# Side-chain changes in a nanobody against a DUF6894 protein

## The starting design

The design is a nanobody aimed at the DUF6894 domain-containing protein of Microvirga brassicacearum. Every structure and binding effect described here is predicted by computation, not measured.

Target sequence: MRCYFNLVNGTEEIIDYDGIEVSGIEQARTQALKAIAELRQEDSDLAGEWKNWRLDVADSDGQVLFTISLAIDLH

Starting nanobody: EVQLVESGGGLVQPGGSLRLSCAASGRDGDEYGMAWFRQAPGQEREFVAGITWDDGRRLYADSVRGRFTNSRDNSKNTLYLQMNSLRAEDTAVYYCAAKKGDSSFPFALLFGFDYWGQGTLVTVSS

Computed backbone of the complex, before any changes:
């Protein structure tokens, strides 16, 4: 299935134009969480910039399958 | 190290078109994700469009979706932004940005850019 990883905050939405082919929702979630963890390792000072952002993962029909908050969690 | 030089800005009427170019130069053979940002007077810099380094996946701000097209010519190390159906609200200084990274995941292009151009002014006025 093809999933689209859109970024949303209160006033902005950034659209994943091409999407990514995945075997299912769990693979999409695993890949997204891994990428988020890698970004947090690269720059821990981005925490304030992320607190209003979320990742909306949608299918090809535009239906949101799940959402991940990018707000800082304690590690 | 990468140097980024934007060009193609100017004055245009609403509904018009412009094509921005960002030439990337450097002796580094590494791959870079690239993006366009813009900043209007008195506003925070905002994301416009991005393209991943690996497979060329594209991101667009919803406000420009369907009007702007981001593309990259790897043989010339040049990023393009085709801007159509321009509106007064698109008036801003447009910046090209690049990051050296190992992630092809699209939302990685929102944060952590290391290299920035000096900007090119786009003015949309009737």
């Amino acid at each position: 299935m093809r999933c689209y990883f859109n970024l949303v905050n209160g006033t902005e939405e950034i659209i994943d134009y091409d999407g990514i082919e995945v075997s299912g929702i769990e693979q999409a979630r695993t890949q997204a969480l891994k990428a988020i963890a890698e970004l947090r390792q690269e720059d821990s000072d981005l925490a304030g910039e992320w607190k209003n952002w979320r990742l909306d993962v949608a299918d090809s029909d535009g239906q949101v399958l799940f959402t991940i908050s990018l707000a800082i969690d304690l590690h | 190290e990468v140097q980024l030089v934007e060009s193609g800005g100017g004055l245009v009427q609403p509904g018009g078109s412009l094509r921005l170019s960002c030439a990337a130069s450097g002796r580094d053979g590494d791959e870079y994700g690239m993006a366009w940002f813009r900043q209007a007077p008195g506003q925070e810099r905002e994301f416009v469009a991005g393209i991943t380094w690996d497979d060329g996946r594209r991101l667009y701000a919803d406000s420009v979706r369907g009007r702007f097209t981001n593309s990259r010519d790897n043989s010339k190390n040049t990023l393009y932004l085709q801007m159509n159906s321009l509106r007064a609200e698109d008036t801003a200084v447009y910046y090209c940005a690049a990051k050296k990274g190992d992630s092809s995941f699209p939302f990685a292009l929102l944060f952590g850019f290391d290299y920035w151009g000096q900007g090119t002014l786009v003015t949309v006025s009737s």

Residues are numbered sequentially along each chain, not by an antibody scheme. Substitutions are always in the binder, and the residues they contact belong to the target.

Binder R58, Y60 and D62, in CDR2 and the adjoining framework, form backbone hydrogen bonds with target Y17, I15 and E13, along a strand and its neighboring loop. In CDR3, binder F105, F107, L110 and F111 cover a largely hydrophobic surface of helices and strands. Each mutant is compared with the baseline, the best design so far, initially this one.

## R57T and F107V

Q: R57 in CDR2 rests on target I20, while F107 contacts L7, A35, I36, L39 and L55. With R57T and F107V, is the mutant predicted to bind more tightly than the baseline?

A: No; predicted binding is weaker. T57 only grazes D16 and D18, and V107 keeps just L7 and L39. Both shorter side chains probably leave surface uncovered.

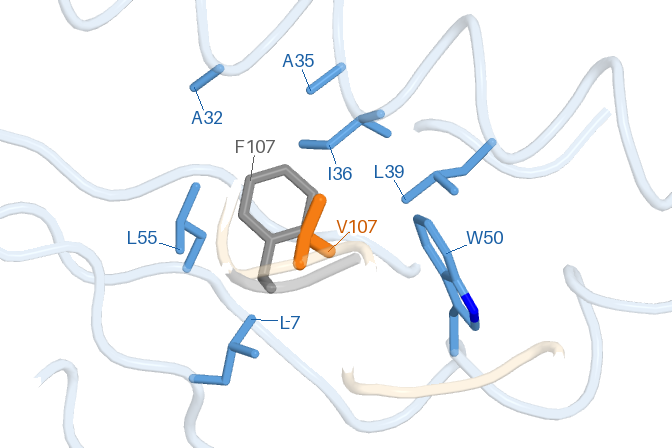
F107V near target L7, A35, I36, L39 and L55, with the old side chain gray, the new one orange and target residues blue. In every panel, a dashed line is a polar contact in that particular model; the text counts only contacts that most of the models share.

## R57S and F105S

Q: R57 touches target I20, and F105 lies against F5, I20, Q31, A32 and A35. Does predicted binding get worse or better with R57S and F105S?

A: Much worse, most likely. The mutant has no reliable pose to inspect, but a small, polar serine seems a poor replacement for a ring on hydrophobic surface.

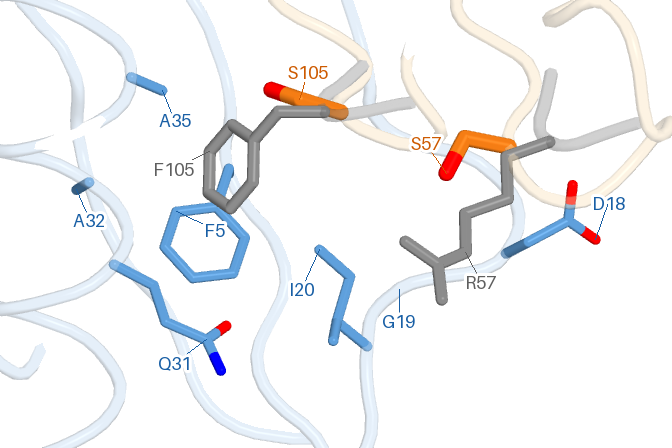
F105S and R57S laid onto the baseline pose, near target F5, D18, I20 and A35.

## L59W and G112L

Q: L59 in CDR2 contacts target I14 and D16, while G112 in CDR3 has no stable partner. Do L59W and G112L compromise predicted binding?

A: They don't; they strengthen it, and this mutant becomes the baseline. W59 keeps leucine's partners and L112 reaches D43, although F105 loses I20 and A108 loses L39. Extra buried surface may help, but neither substitution can be credited alone.

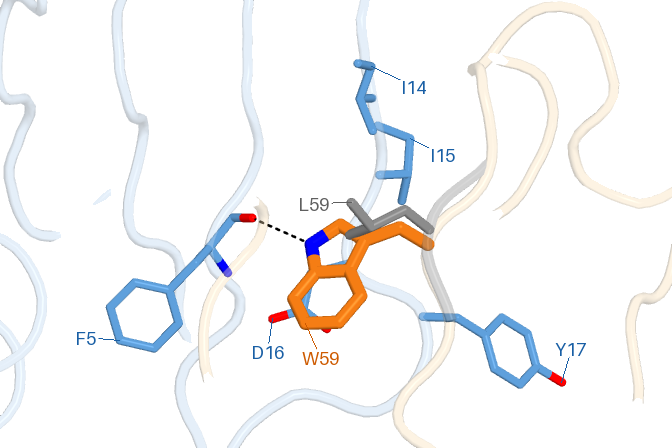
L59W beside target I14, I15 and D16.

## R57Y and L110Y

Q: In this baseline, R57 forms a salt bridge with target D16, hydrogen-bonds to the G19 backbone and touches I20. L110 contacts L7. Do R57Y and L110Y compromise modelled recognition of the target?

A: Yes, severely, and no dependable pose emerges. Tyrosine cannot supply arginine's charge, and its ring may crowd position 110.

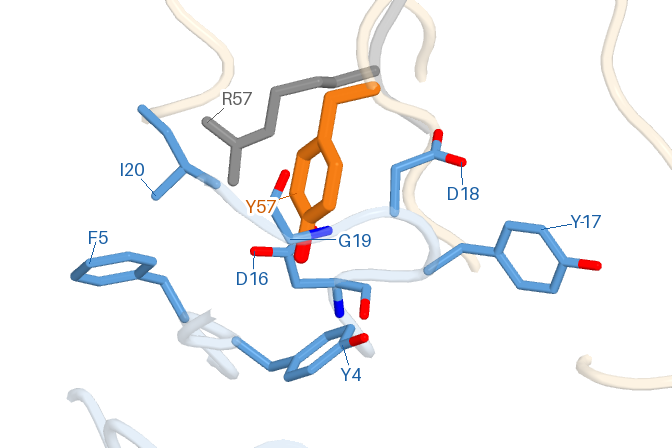
R57Y laid onto the baseline pose, near target D16, G19 and I20.

## W59K, K99N, F105H and L110F

Q: W59 touches target I14 and D16, K99 in CDR3 pairs with E42, F105 covers F5, Q31, A32 and A35, and L110 meets L7. Are W59K, K99N, F105H and L110F expected to tighten binding?

A: No; predicted binding is far weaker, and the pose is uncertain. Removing a charge pair while making hydrophobic positions more polar could be responsible, but the effects cannot be separated.

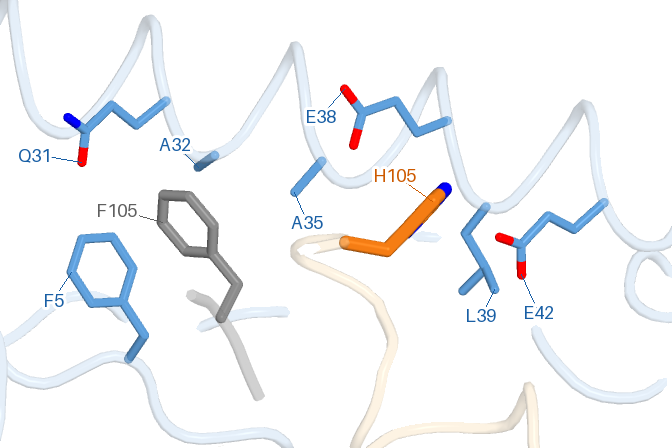
F105H laid onto the baseline pose, near target F5, Q31, A32 and A35.

## R57S and F107V

Q: R57 engages target D16, G19 and I20, and F107 now rests on A35 and L39. Is predicted binding worse or better with R57S and F107V?

A: Worse, most likely. S57 merely brushes D18, V107 holds no lasting contact, and F105 trades Q31 for L55. Both replacements appear too short to reach the old partners.

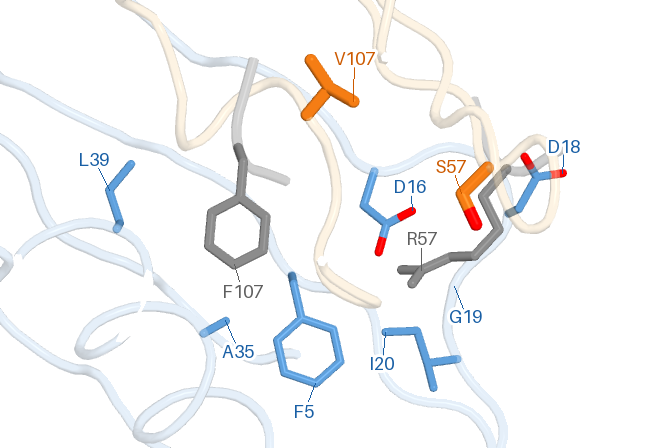
F107V and R57S near target D16, I20, A35 and L39.

## L109I and F113P

Q: Neither L109 nor F113, both in CDR3, consistently touches the target. Do L109I and F113P compromise predicted binding?

A: No, they strengthen it, and both are carried forward. The new residues also lack steady contacts, but R57 gains target D18, F105 regains I20 and F111 gains L70. Proline and β-branched isoleucine restrict the backbone, so the effect may come indirectly through loop shape.

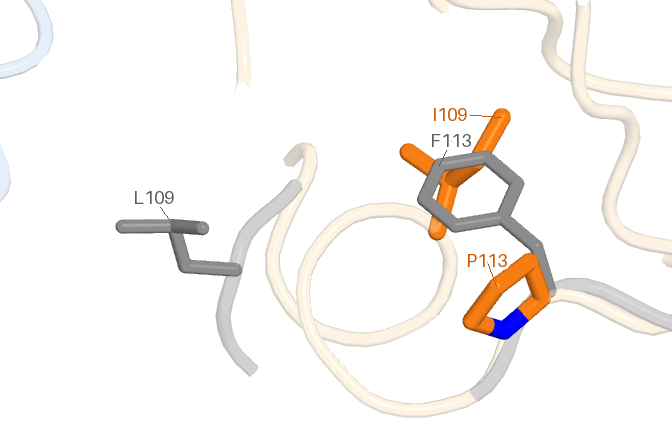
L109I and F113P, with the old binder laid onto the new pose and no target residue close enough to draw.

## R57S and K99R

Q: R57 pairs with target D16 and lies along D18, G19 and I20, while K99 pairs with E42. Do R57S and K99R compromise predicted recognition?

A: Yes, it suffers. R99 preserves the E42 salt bridge, whereas S57 only skims D18. L112 also exchanges E42 for L46. Losing the arginine at 57 is the likelier cause.

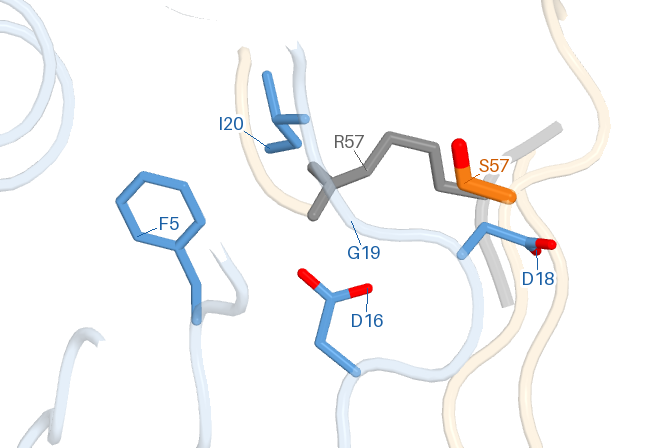
R57S near target D16, D18, G19 and I20.

## R57N, W59L, S104P and F105L

Q: R57 holds target D16 and the following loop. W59 spans I14 to D16 and hydrogen-bonds to the F5 backbone. S104 in CDR3 has no regular partner, and F105 covers F5, I20, Q31 and A35. Do R57N, W59L, S104P and F105L give tighter predicted binding?

A: No; it is far weaker. N57 and P104 make only glancing contacts, L59 keeps just D16, and L110 and F111 lose W53 and L70, respectively. L105 retains phenylalanine's partners, so the cost may lie more in CDR2.

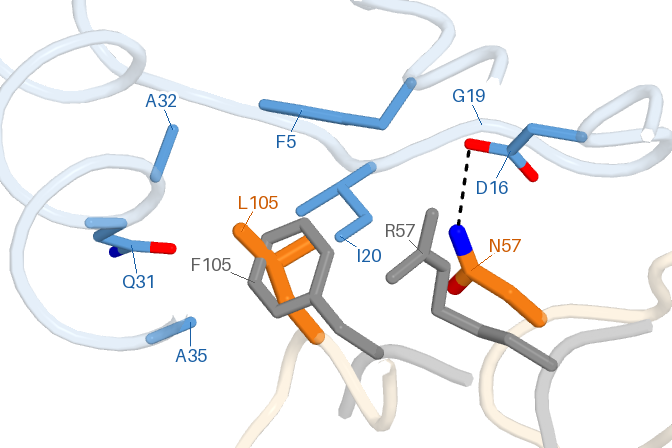
F105L and R57N near target F5, D16, I20, Q31 and A35.

## R57S and W59L

Q: R57 and W59 both contact target D16, with R57 extending to I20 and W59 to I14 and the F5 backbone. Does modelled binding get worse or better with R57S and W59L?

A: Much worse, most likely, with no trustworthy pose. Shortening both side chains together may leave CDR2 too little hold on the strand.

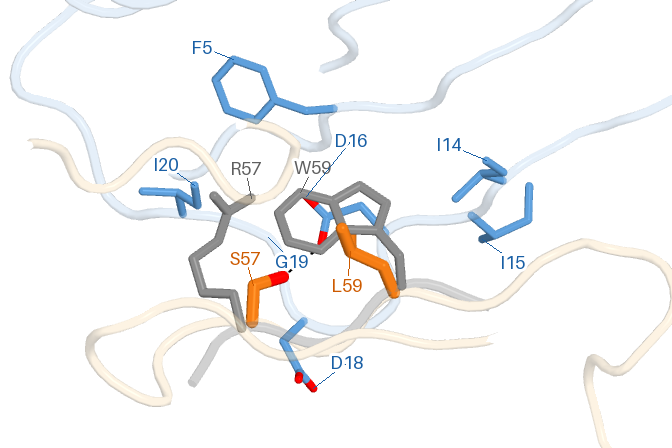
R57S and W59L near target F5, I14, D16 and I20.

## R58L and F105Y

Q: R58 hydrogen-bonds through its backbone to target Y17 and D18 and forms a salt bridge with D18. F105 contacts F5, I20, Q31 and A35. Do R58L and F105Y compromise predicted binding?

A: Yes, they weaken it. L58 keeps the backbone bonds but loses the salt bridge, and R57 loses D18. Y105 adds a hydrogen bond to Q31, which apparently cannot offset the missing charge pair.

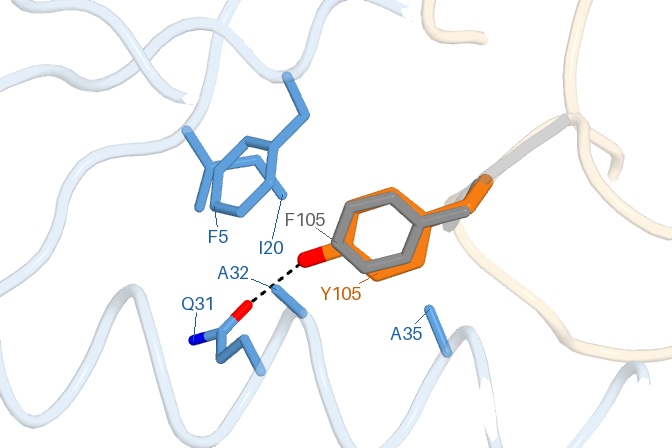
F105Y near target F5, I20, Q31 and A35.

## R57I and F111Y

Q: R57 pairs with target D16, and F111 nestles among L39, W50, W53 and L70. Do R57I and F111Y compromise computed recognition?

A: Yes, greatly, and the pose cannot be trusted. Isoleucine cannot form the salt bridge, and tyrosine's hydroxyl may be costly to bury in this hydrophobic pocket.

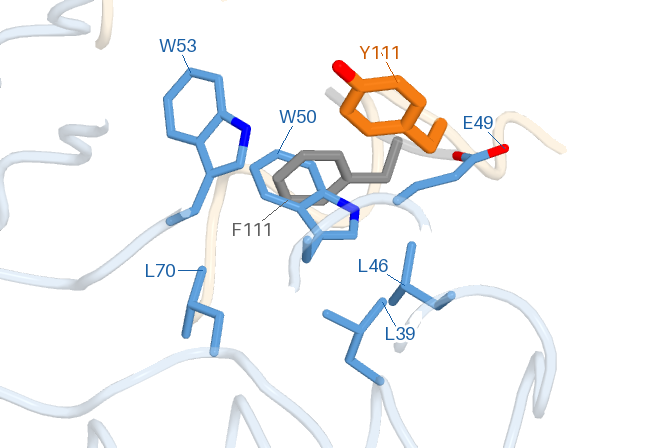
F111Y near target L39, W50, W53 and L70.

## F111I and L112V

Q: F111 contacts target L39, W50, W53 and L70, while L112 touches L39, E42 and D43. With F111I and L112V, is the mutant predicted to bind more tightly?

A: No, more weakly. I111 gains L46 but loses W53 and L70, and V112 scarcely reaches D43. F105, F107 and L110 also shed contacts, suggesting that the smaller residues seat CDR3 less well.

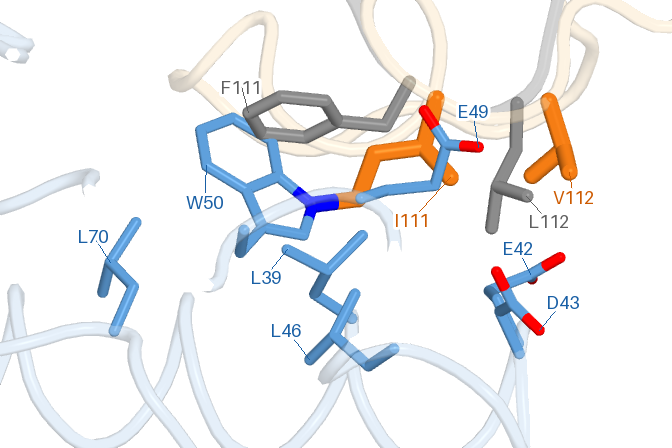
F111I and L112V near target L39, D43, L46, W50 and L70.

## R57N, W59L, F105L and A108G

Q: R57 and W59 flank target D16, F105 covers F5, I20, Q31 and A35, and A108 in CDR3 brushes L39 and E42. Is predicted binding worse or better with R57N, W59L, F105L and A108G?

A: Much worse, most likely. N57 touches I20 and hydrogen-bonds to D16, but has no charge. L59 keeps only D16, L105 only F5 and A35, and G108 grazes L39. These losses probably add up.

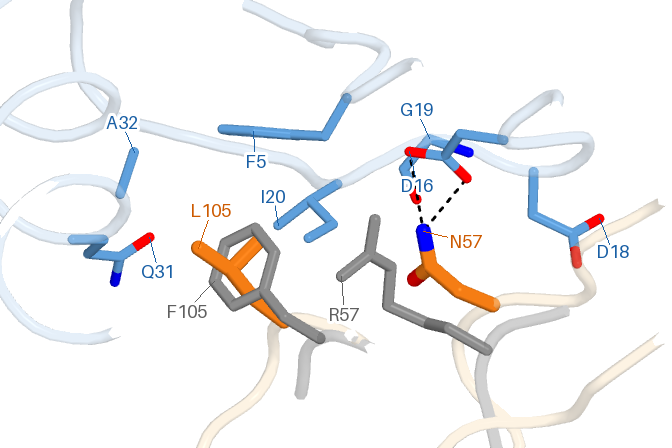
F105L and R57N near target F5, D16, I20 and Q31.

## G29F, D55G, W59L and F107L

Q: G29 in CDR1 and D55 in CDR2 have no stable partners. W59 contacts target F5 and I14 to D16, and F107 meets L7, A35, I36, L39 and L55. Do G29F, D55G, W59L and F107L compromise predicted binding?

A: They don't; they strengthen it, giving a new baseline. L107 swaps L55 for L70 and keeps the rest, L59 holds only D16, and F29 and G55 make no steady contact. R57 packs against D16 instead of D18, S103 hydrogen-bonds to E38, and F105 gains L7 while losing I20 and Q31.

Leucine may suit site 107, and removing D55 may ease repulsion from this acidic target, though neither is isolated. Tryptophan at 59 appears dispensable here, with R57 intact.

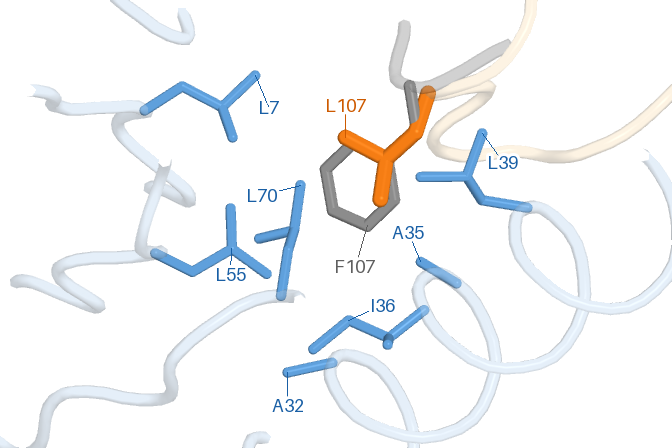
F107L near target L7, A35, I36, L39 and L70.

## L107F and F111M

Q: L107 contacts target L7, A35, I36, L39 and L70, and F111 contacts L39, E49, W50, W53 and L70. Do L107F and F111M compromise predicted recognition?

A: Yes, severely. F107 regains L55 but loses I36 and L70, while M111 keeps only W50 and W53. Since earlier baselines accommodate F107, losing the ring at 111 is the stronger suspect.

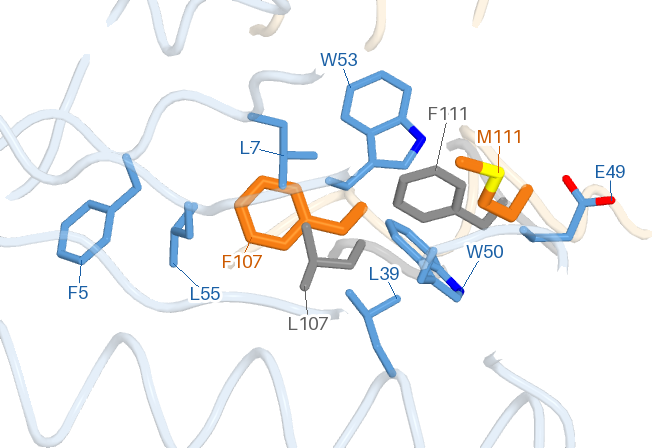
L107F and F111M near target L7, L39, W50, W53 and L55.

## The resulting design

The best design overall carries G29F, D55G, F107L, L109I, G112L and F113P, with position 59 back at leucine. It is predicted to bind far better than the start, with a confidently modelled interface.

Final nanobody: EVQLVESGGGLVQPGGSLRLSCAASGRDFDEYGMAWFRQAPGQEREFVAGITWDGGRRLYADSVRGRFTNSRDNSKNTLYLQMNSLRAEDTAVYYCAAKKGDSSFPLAILFLPDYWGQGTLVTVSS

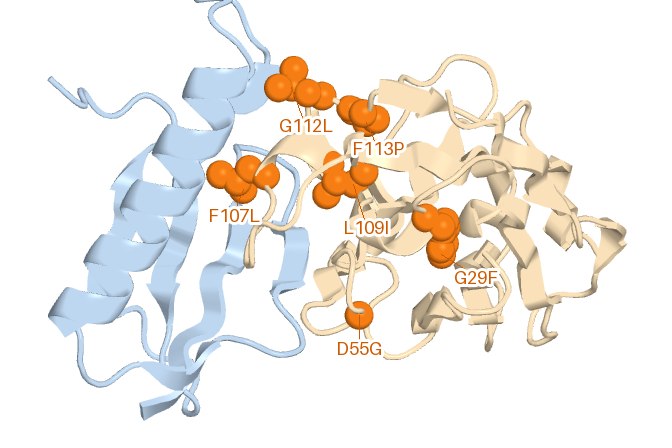
The whole final complex, target pale blue and binder pale orange, with side chains that differ from the start as orange spheres.

## What this target wants

Along the target's E13 to I20 stretch, the predictions favor backbone pairing through binder 58, 60 and 62, supported by positive side chains: R57 against target D16 and R58 against D18. Binder K99 supplies another positive charge opposite target E42.

On the hydrophobic surface, they favor phenylalanine at binder 105, over target F5 and A35, and at 111, against W50, W53 and L70. Position 107 suits a substantial nonpolar residue, with leucine in the best design and phenylalanine tolerated. Leucines at 110 and 112 complete the packing, and residues without direct contacts, such as I109 and P113, may help shape the loop.

The predictions argue against neutral replacements at 57 or 58, valine at 107, and smaller or more polar residues at 105 or 111. Because every mutant combines substitutions, these preferences remain inferences from recurring patterns and modelled contacts.